# Refining a nanobody against an Inhella thioesterase domain-containing protein

An arginine on a β-strand offers a charged foothold at this largely hydrophobic site, where leucine-rich helices lie alongside. The target is a thioesterase domain-containing protein from Inhella, possibly just one domain of it, and the binder is a nanobody.

Target sequence: MEHVELSIGHPKTGSPCECTVWIVSRHATQAGAEVTWHAKVREAGQAERELSLRHTELMSGAMLLPPEVLAKSLLTQSLS

Starting nanobody: QVQLVESGGGSVQAGGSLRLSCAASGNVSSILIMGWFRQAPGKEREGVAALLVENGEPYYADSVKGRFTVSLDNAKNTVYLQMNSLKPEDTALYYCAALALPEDSTPENTTATNYWGQGTQVTVSA

Here is the predicted structure of the unmutated complex.
């Protein structure tokens, strides 16, 4: 997956954040696939932040949830 | 940890309806996604319906659109699957699932993992 650009409101302040996310690894494990995203978060007046977002993959692929929707949800929770 | 308990499965004739329930307990505030999966004998587990907890936005497999509705009761931490116009091919073991953050998650170490219920059987007779 290529880099995905996202705009979010910071969950605590509401300030706009411009974010770039992309998958850096996908590993098979005994519990299913584990996915790691890298994220860069740009908020006005703040240094750019870099985060790792990891999740196990809920089965049956992209047609239920687009991968970027999940990444956006994880990123929003990480900033909370 | 999150615990998920399904109920509402059973046998019904084609064209009938059933409503499945999945009650979540434990660290329920950490749940990002709740959904329903199913597995028929000899087939791979497949997604049926899911929703994003933060806003209730639902997602469906094409095979169930227009017949199934997923919904959430936030006060009870319970997700539902209303199944209408059931067909024999809907026969399967239905699992509730959640993607949630562990209790020790931090902003620097955000890792979400799957939690699964025990499954509830749905059998649709011709």
């Amino acid at each position: 997956m290529e880099h995905v650009e996202l705009s979010i409101g910071h969950p605590k302040t509401g300030s706009p954040c411009e974010c770039t996310v992309w998958i850096v690894s996908r590993h098979a494990t005994q519990a299913g696939a584990e996915v790691t995203w890298h994220a860069k978060v740009r908020e006005a007046g703040q240094a750019e932040r870099e985060l790792s977002l990891r999740h196990t993959e809920l089965m049956s692929g992209a047609m239920l949830l687009p991968p970027e929707v999940l990444a956006k949800s994880l990123l929003t929770q990480s900033l909370s | 940890q999150v615990q998920l308990v399904e109920s509402g499965g059973g046998s019904v004739q084609a064209g009938g309806s059933l409503r499945l329930s999945c009650a979540a307990s434990g660290n329920v505030s950490s749940i990002l996604i709740m959904g329903w999966f199913r597995q028929a004998p000899g087939k791979e587990r497949e997604g049926v319906a899911a929703l994003l907890v933060e806003n209730g936005e639902p997602y469906y497999a094409d095979s169930v659109k227009g017949r199934f509705t997923v919904s959430l009761d936030n006060a009870k931490n319970t997700v539902y699957l209303q199944m209408n116009s059931l067909k024999p091919e809907d026969t399967a073991l239905y699992y509730c699932a959640a993607l949630a953050l562990p209790e020790d998650s931090t902003p620097e170490n955000t890792t979400a993992t799957n939690y699964w219920g025990q499954g509830t059987q749905v059998t649709v007779s011709a």

All structures and binding effects here were computed, not measured. Numbering runs sequentially along each chain rather than following an antibody scheme. Edited residues belong to the binder, and the residues they touch to the target.

Initially, the binder's CDR3 loop lay along the target strand at Arg54 and Thr56, while CDR1 and CDR2 met the helices and the loop around Leu65. Each round was compared with the baseline, the best design up to that point.

## Round 1: Glu108Ser and Ala112Phe

In CDR3, Glu108 had no steady contact, while Ala112 touched His55 and made backbone hydrogen bonds with Arg54 and Thr56. The pair was predicted to strengthen binding and became the baseline.

Ser108 paired its backbone with Ser52. Phe112 lost the Thr56 bond but added packing against Leu53 and Leu74, plausibly filling a hydrophobic space between strand and helix. Either edit could have contributed.

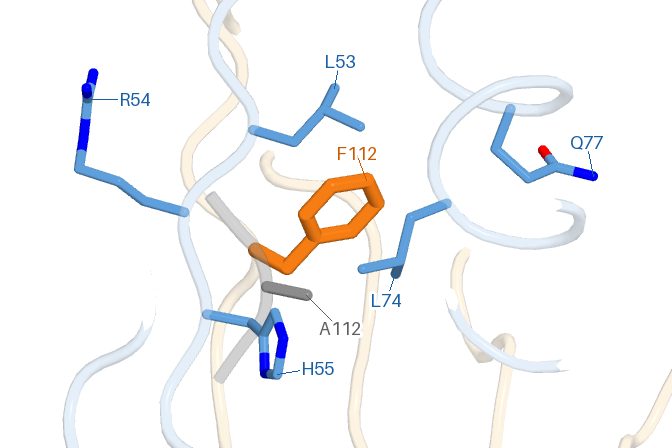
Ala112Phe near target Leu53, His55 and Leu74, with the old side chain gray, the new one orange and target residues blue. Dashes in these pictures mark polar contacts in a single prediction; some don't hold up in repeat predictions, and the text doesn't count them.

## Round 2: Leu32Phe and Phe112Trp

Leu32 in CDR1 rested against Gln77, and Phe112 against Leu53, His55 and Leu74. With both enlarged, the design was expected to be a weaker binder.

Phe32 added Ser73 and Leu74, while Trp112 added Gln77 and Ser78. Despite the extra contacts, two larger rings may have crowded the same helix.

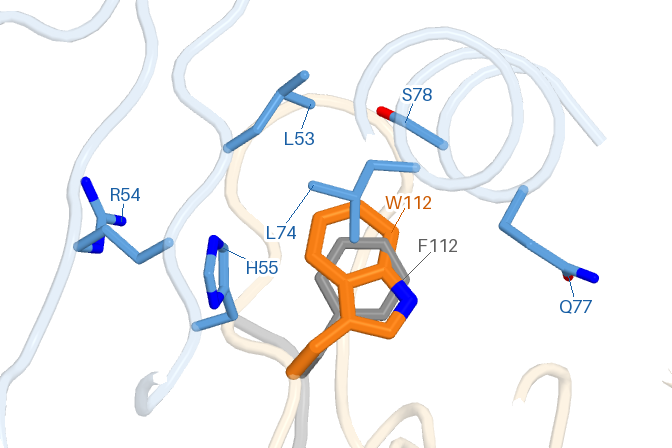
Phe112Trp beside target Leu53, His55, Leu74 and Gln77.

## Round 3: Leu99Ile and Asn114Pro

Within CDR3, Leu99 packed against His55, and Asn114 only grazed Thr56 and Leu58. These edits were predicted to weaken binding.

Ile99 touched Leu58 instead, and Pro114 settled against Thr56 and Leu58. Both residues restrict the backbone, which may have suited the loop poorly.

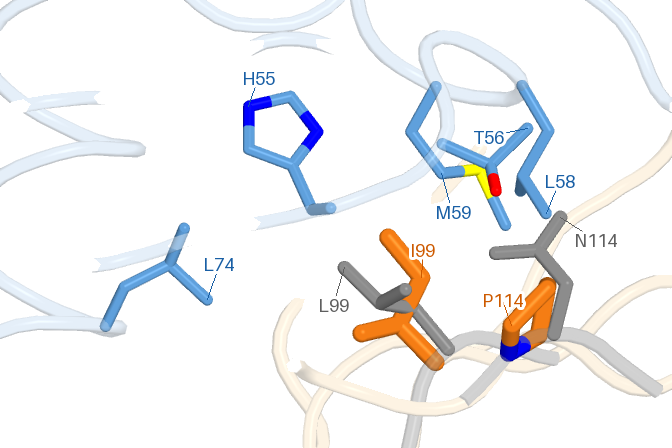
Leu99Ile and Asn114Pro near target His55, Thr56 and Leu58.

## Round 4: Leu52Ile and Phe112Trp

Leu52 in CDR2 lay against Leu65 and Val69, while Phe112 bridged Leu53 and Leu74. Predicted binding was essentially unchanged, and the baseline stayed.

Ile52 kept only Leu65. Trp112 traded Leu53 for Gln77 and a backbone bond to Thr56, while binder residues 108 and 110 lost their backbone pairing with the strand. Gains and losses may have cancelled.

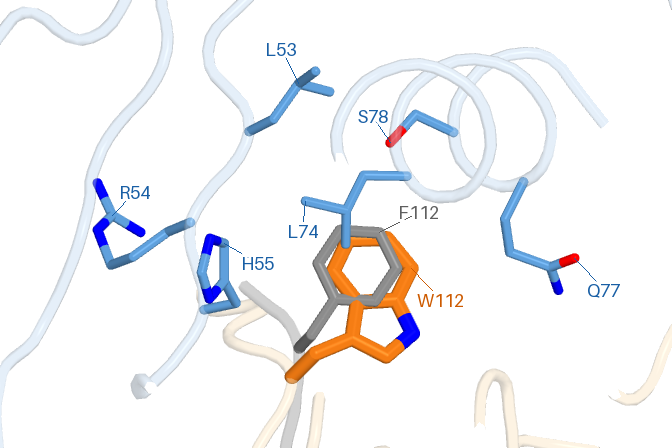
Phe112Trp among target Leu53, His55, Leu74 and Gln77.

## Round 5: Leu99Tyr and Thr111Gln

Leu99 touched His55, and Thr111 in CDR3 both packed against Arg54 and hydrogen-bonded to it. A weaker binder was expected from this combination.

Tyr99 bonded to the backbone of Thr56, but Gln111 lost the hydrogen bond to Arg54, and the binder's Phe112 slipped off Leu53. The new bond apparently did not repay those losses.

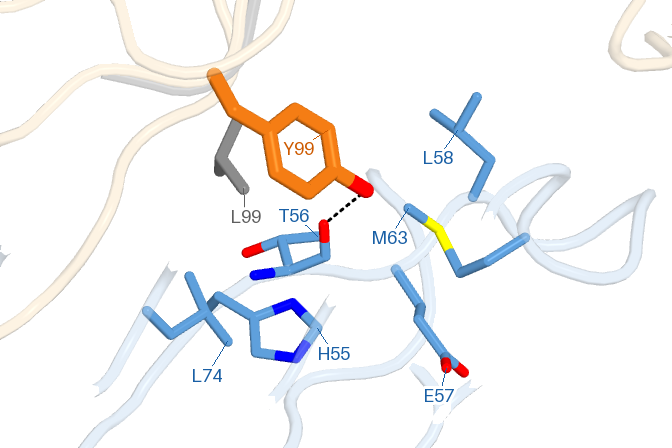
Leu99Tyr near target His55, Thr56 and Leu58.

## Round 6: Leu52Tyr and Phe112Ser

Leu52 covered Leu65 and Val69, and Phe112 sat among Leu53, His55 and Leu74. Replacing both was predicted to weaken binding sharply.

No reliable pose emerged, so new contacts could not be read. Serine lacks the ring's hydrophobic surface and tyrosine may be too bulky, but their effects could not be separated.

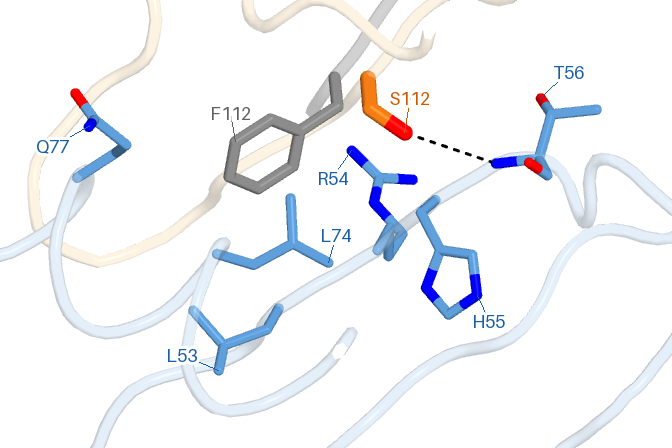
Phe112Ser with target Leu53, His55 and Leu74.

## Round 7: Asn109Asp

Asn109 in CDR3 merely brushed Ser52 and Arg54. The edited design was expected to be a stronger binder and was carried forward.

Asp109 formed a salt bridge with Arg54. Aspartate is nearly the same shape as asparagine, so the benefit probably came from placing a negative charge beside the arginine.

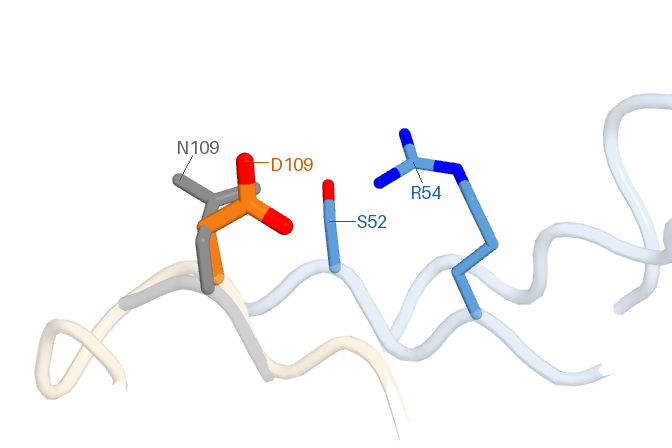
Asn109Asp beside target Ser52 and Arg54.

## Round 8: Tyr59Phe and Pro107Lys

Tyr59 in CDR2 lay across Leu64, Leu65 and Pro66, while Pro107 in CDR3 made only glancing contact with Leu51. Together the edits were predicted to weaken binding.

Phe59 kept those contacts and added Val69, and the backbone of Lys107 bonded to Arg49. These contacts do not explain the result, although losing proline's rigidity or adding positive charge near target arginines might.

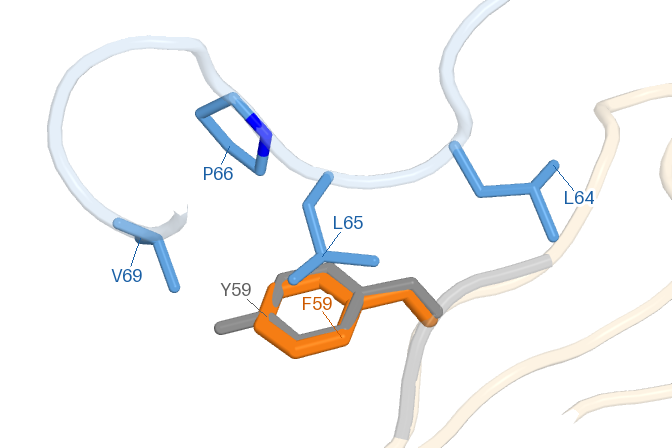
Tyr59Phe against target Leu64, Leu65, Pro66 and Val69.

## Round 9: Phe112Met

Phe112 now packed against Leu53 and Leu74, with its backbone bonded to Arg54. Methionine alone gave a design expected to be a much weaker binder.

Met112 kept the backbone bond and Leu74 but exchanged Leu53 for His55. Hydrophobicity was evidently insufficient, perhaps because a flexible chain cannot reproduce the flat ring's fit.

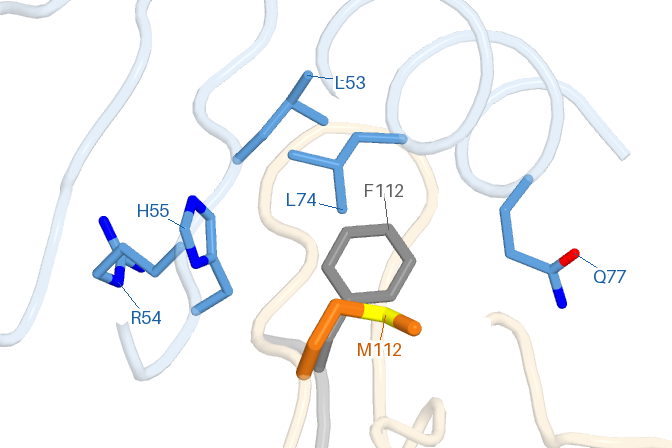
Phe112Met near target Leu53, His55 and Leu74.

## Round 10: Ile33Val and Phe112Ala

Ile33 in CDR1 touched Leu65, and Phe112 spanned Leu53 and Leu74. Shrinking both was predicted to weaken binding.

Val33 still reached Leu65, whereas Ala112 packed only against His55. Lost contact with the leucines is a likely cause, though the contacts leave unclear why the setback was milder than with methionine.

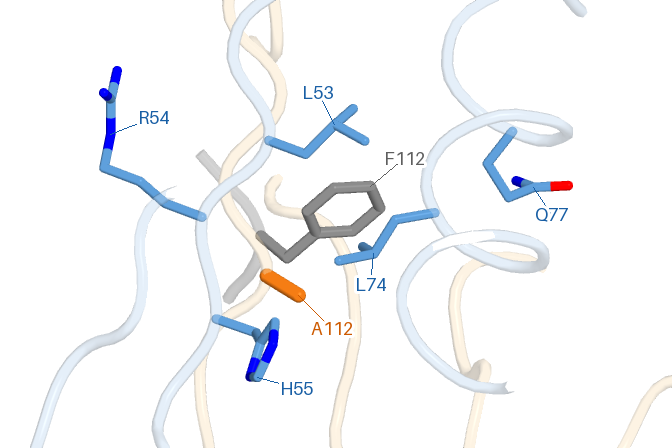
Phe112Ala near target Leu53, His55 and Leu74.

## Round 11: Leu52Phe and Phe112Asp

Leu52 met Leu65 and Val69, while Phe112 met Leu53 and Leu74. The result was expected to be a far weaker binder.

The model found no dependable pose. Burying aspartate's charge between leucines would be costly, and the larger residue at binder position 52 may also have interfered.

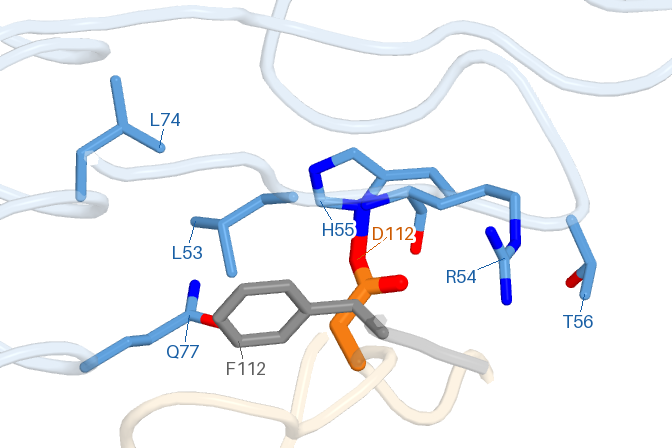
Phe112Asp with target Leu53, Arg54 and Leu74.

## Round 12: Ala50Val and Thr110Ile

Ala50 in CDR2 scarcely reached Leu64 and Leu65, and Thr110 in CDR3 paired its backbone with Ser52 and Arg54. These edits were predicted to strengthen binding, and both entered the baseline.

Val50 packed against Leu64 and Leu65. Ile110 preserved the pairing and added side-chain contact with Leu53 and Ser78. Both plausibly filled gaps with modest hydrophobic bulk, although their separate contributions are unknown.

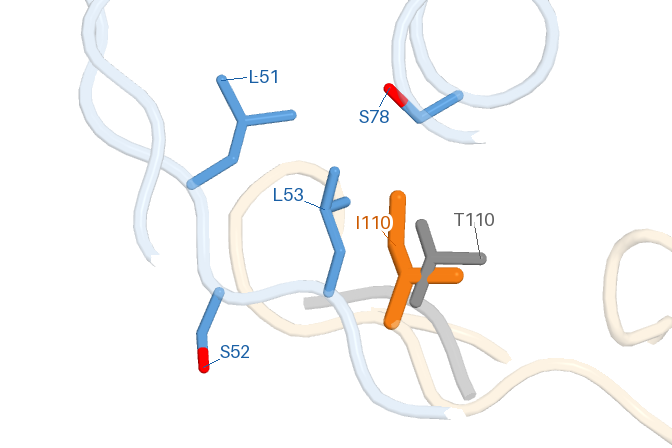
Thr110Ile beside target Ser52, Leu53 and Ser78.

## Round 13: Phe112Leu

In this baseline, Phe112 touched Leu53, Leu74 and Gln77. Leucine was predicted to weaken binding greatly.

Leu112 kept Leu74 and the backbone bond to Arg54 and picked up His55, but lost Leu53 and Gln77. Like methionine, it seemed unable to match the ring's shape.

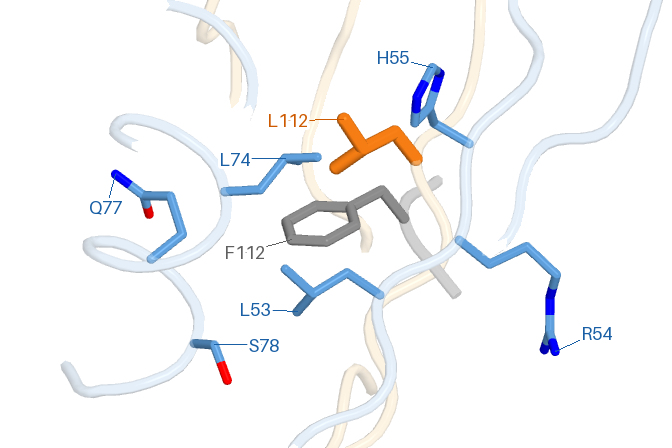
Phe112Leu among target Leu53, His55, Leu74 and Gln77.

## Round 14: Tyr59Leu

Tyr59 covered Leu64, Leu65, Pro66 and Val69. The leucine variant was expected to be a weaker binder.

Leu59 reached only Leu64, while the binder's Val50 lost Leu65 and its Leu52 lost Val69. The broad ring probably both covered this patch and supported its CDR2 neighbours.

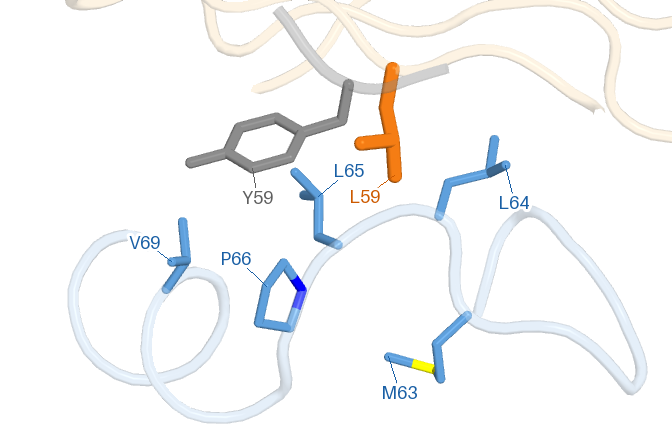
Tyr59Leu against target Leu64, Leu65, Pro66 and Val69.

## Round 15: Ser30Ala and Leu32Tyr

In CDR1, Ser30 lightly touched Gln77, and Leu32 packed against Ser73, Leu74 and Gln77. A much weaker binder was predicted.

Ala30 made no steady contact. Tyr32 kept leucine's partners, but the binder's Phe112 lost Leu53. As in round 2, a ring at position 32 may have crowded the helix face it shares with residue 112, though it was never tested alone.

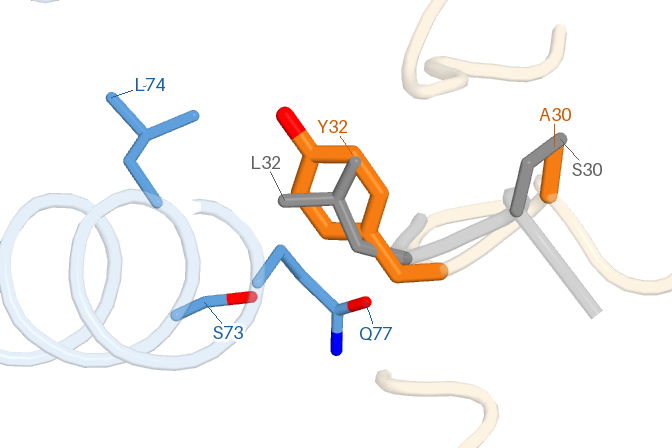
Ser30Ala and Leu32Tyr near target Ser73, Leu74 and Gln77.

## Round 16: Leu52Ile and Phe112Pro

Leu52 touched Val69, while Phe112 packed against Leu53, Leu74 and Gln77 and paired its backbone with Arg54. The edits were predicted to weaken binding severely.

No pose could be trusted. Proline removes both the ring and the backbone NH used in strand pairing, making it the likelier cause, since Ile52 had appeared in round 4 without an overall penalty.

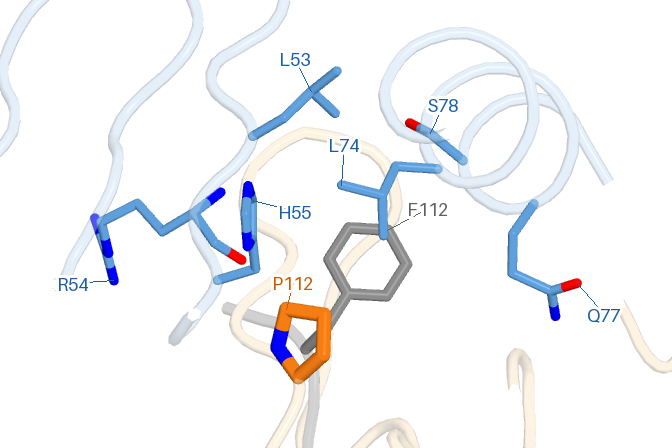
Phe112Pro with target Leu53, Arg54, Leu74 and Gln77.

## Round 17: Phe112Trp

Phe112 again lay against Leu53, Leu74 and Gln77. With tryptophan as the only edit, the design was expected to be a much weaker binder.

Trp112 gained His55 and a backbone bond to Thr56 but lost Leu53, and the binder's Ser108 came unpaired from target Ser52. The larger ring may have shifted the loop. Similar losses accompanied no net change in round 4, so its cost seemed to depend on the surrounding residues.

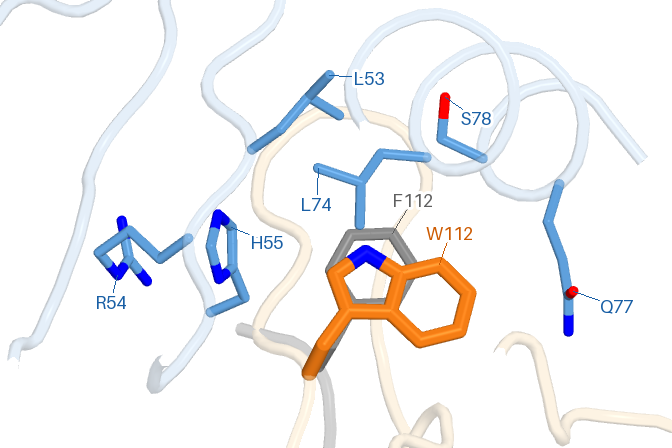
Phe112Trp beside target Leu53, His55, Leu74 and Gln77.

## What this target wants from a binder

The best design came from round 12 and carried Ala50Val, Glu108Ser, Asn109Asp, Thr110Ile and Ala112Phe. It was expected to be a much stronger binder than the start, with moderate confidence in its modelled interface.

Final nanobody: QVQLVESGGGSVQAGGSLRLSCAASGNVSSILIMGWFRQAPGKEREGVAVLLVENGEPYYADSVKGRFTVSLDNAKNTVYLQMNSLKPEDTALYYCAALALPEDSTPSDITFTNYWGQGTQVTVSA

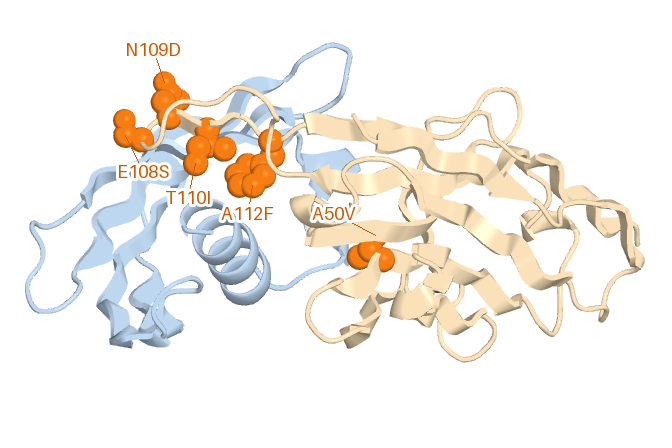
The final complex, with the target pale blue, the binder pale orange and side chains that differ from the start as orange spheres.

The predictions favored a CDR3 whose backbone pairs with target Ser52 and Arg54 through binder positions 108, 110 and 112. Along that stretch, they preferred aspartate at 109 for the salt bridge to Arg54, with threonine at 111 hydrogen-bonding to the same arginine. Phenylalanine suited position 112, spanning target Leu53 and Leu74, and methionine, leucine and tryptophan each fared far worse as single replacements.

On the target patch from Leu64 to Val69, the predictions favored tyrosine at binder position 59 over leucine. Modest hydrophobic side chains, valine at 50 and isoleucine at 110, helped as a pair. The predictions discouraged rings at binder positions 32 and 52, and serine, aspartate or proline at 112, though these were tested only alongside other edits. Throughout, extra contacts did not guarantee stronger predicted binding, and a close fit that preserved the strand pairing appeared to matter more.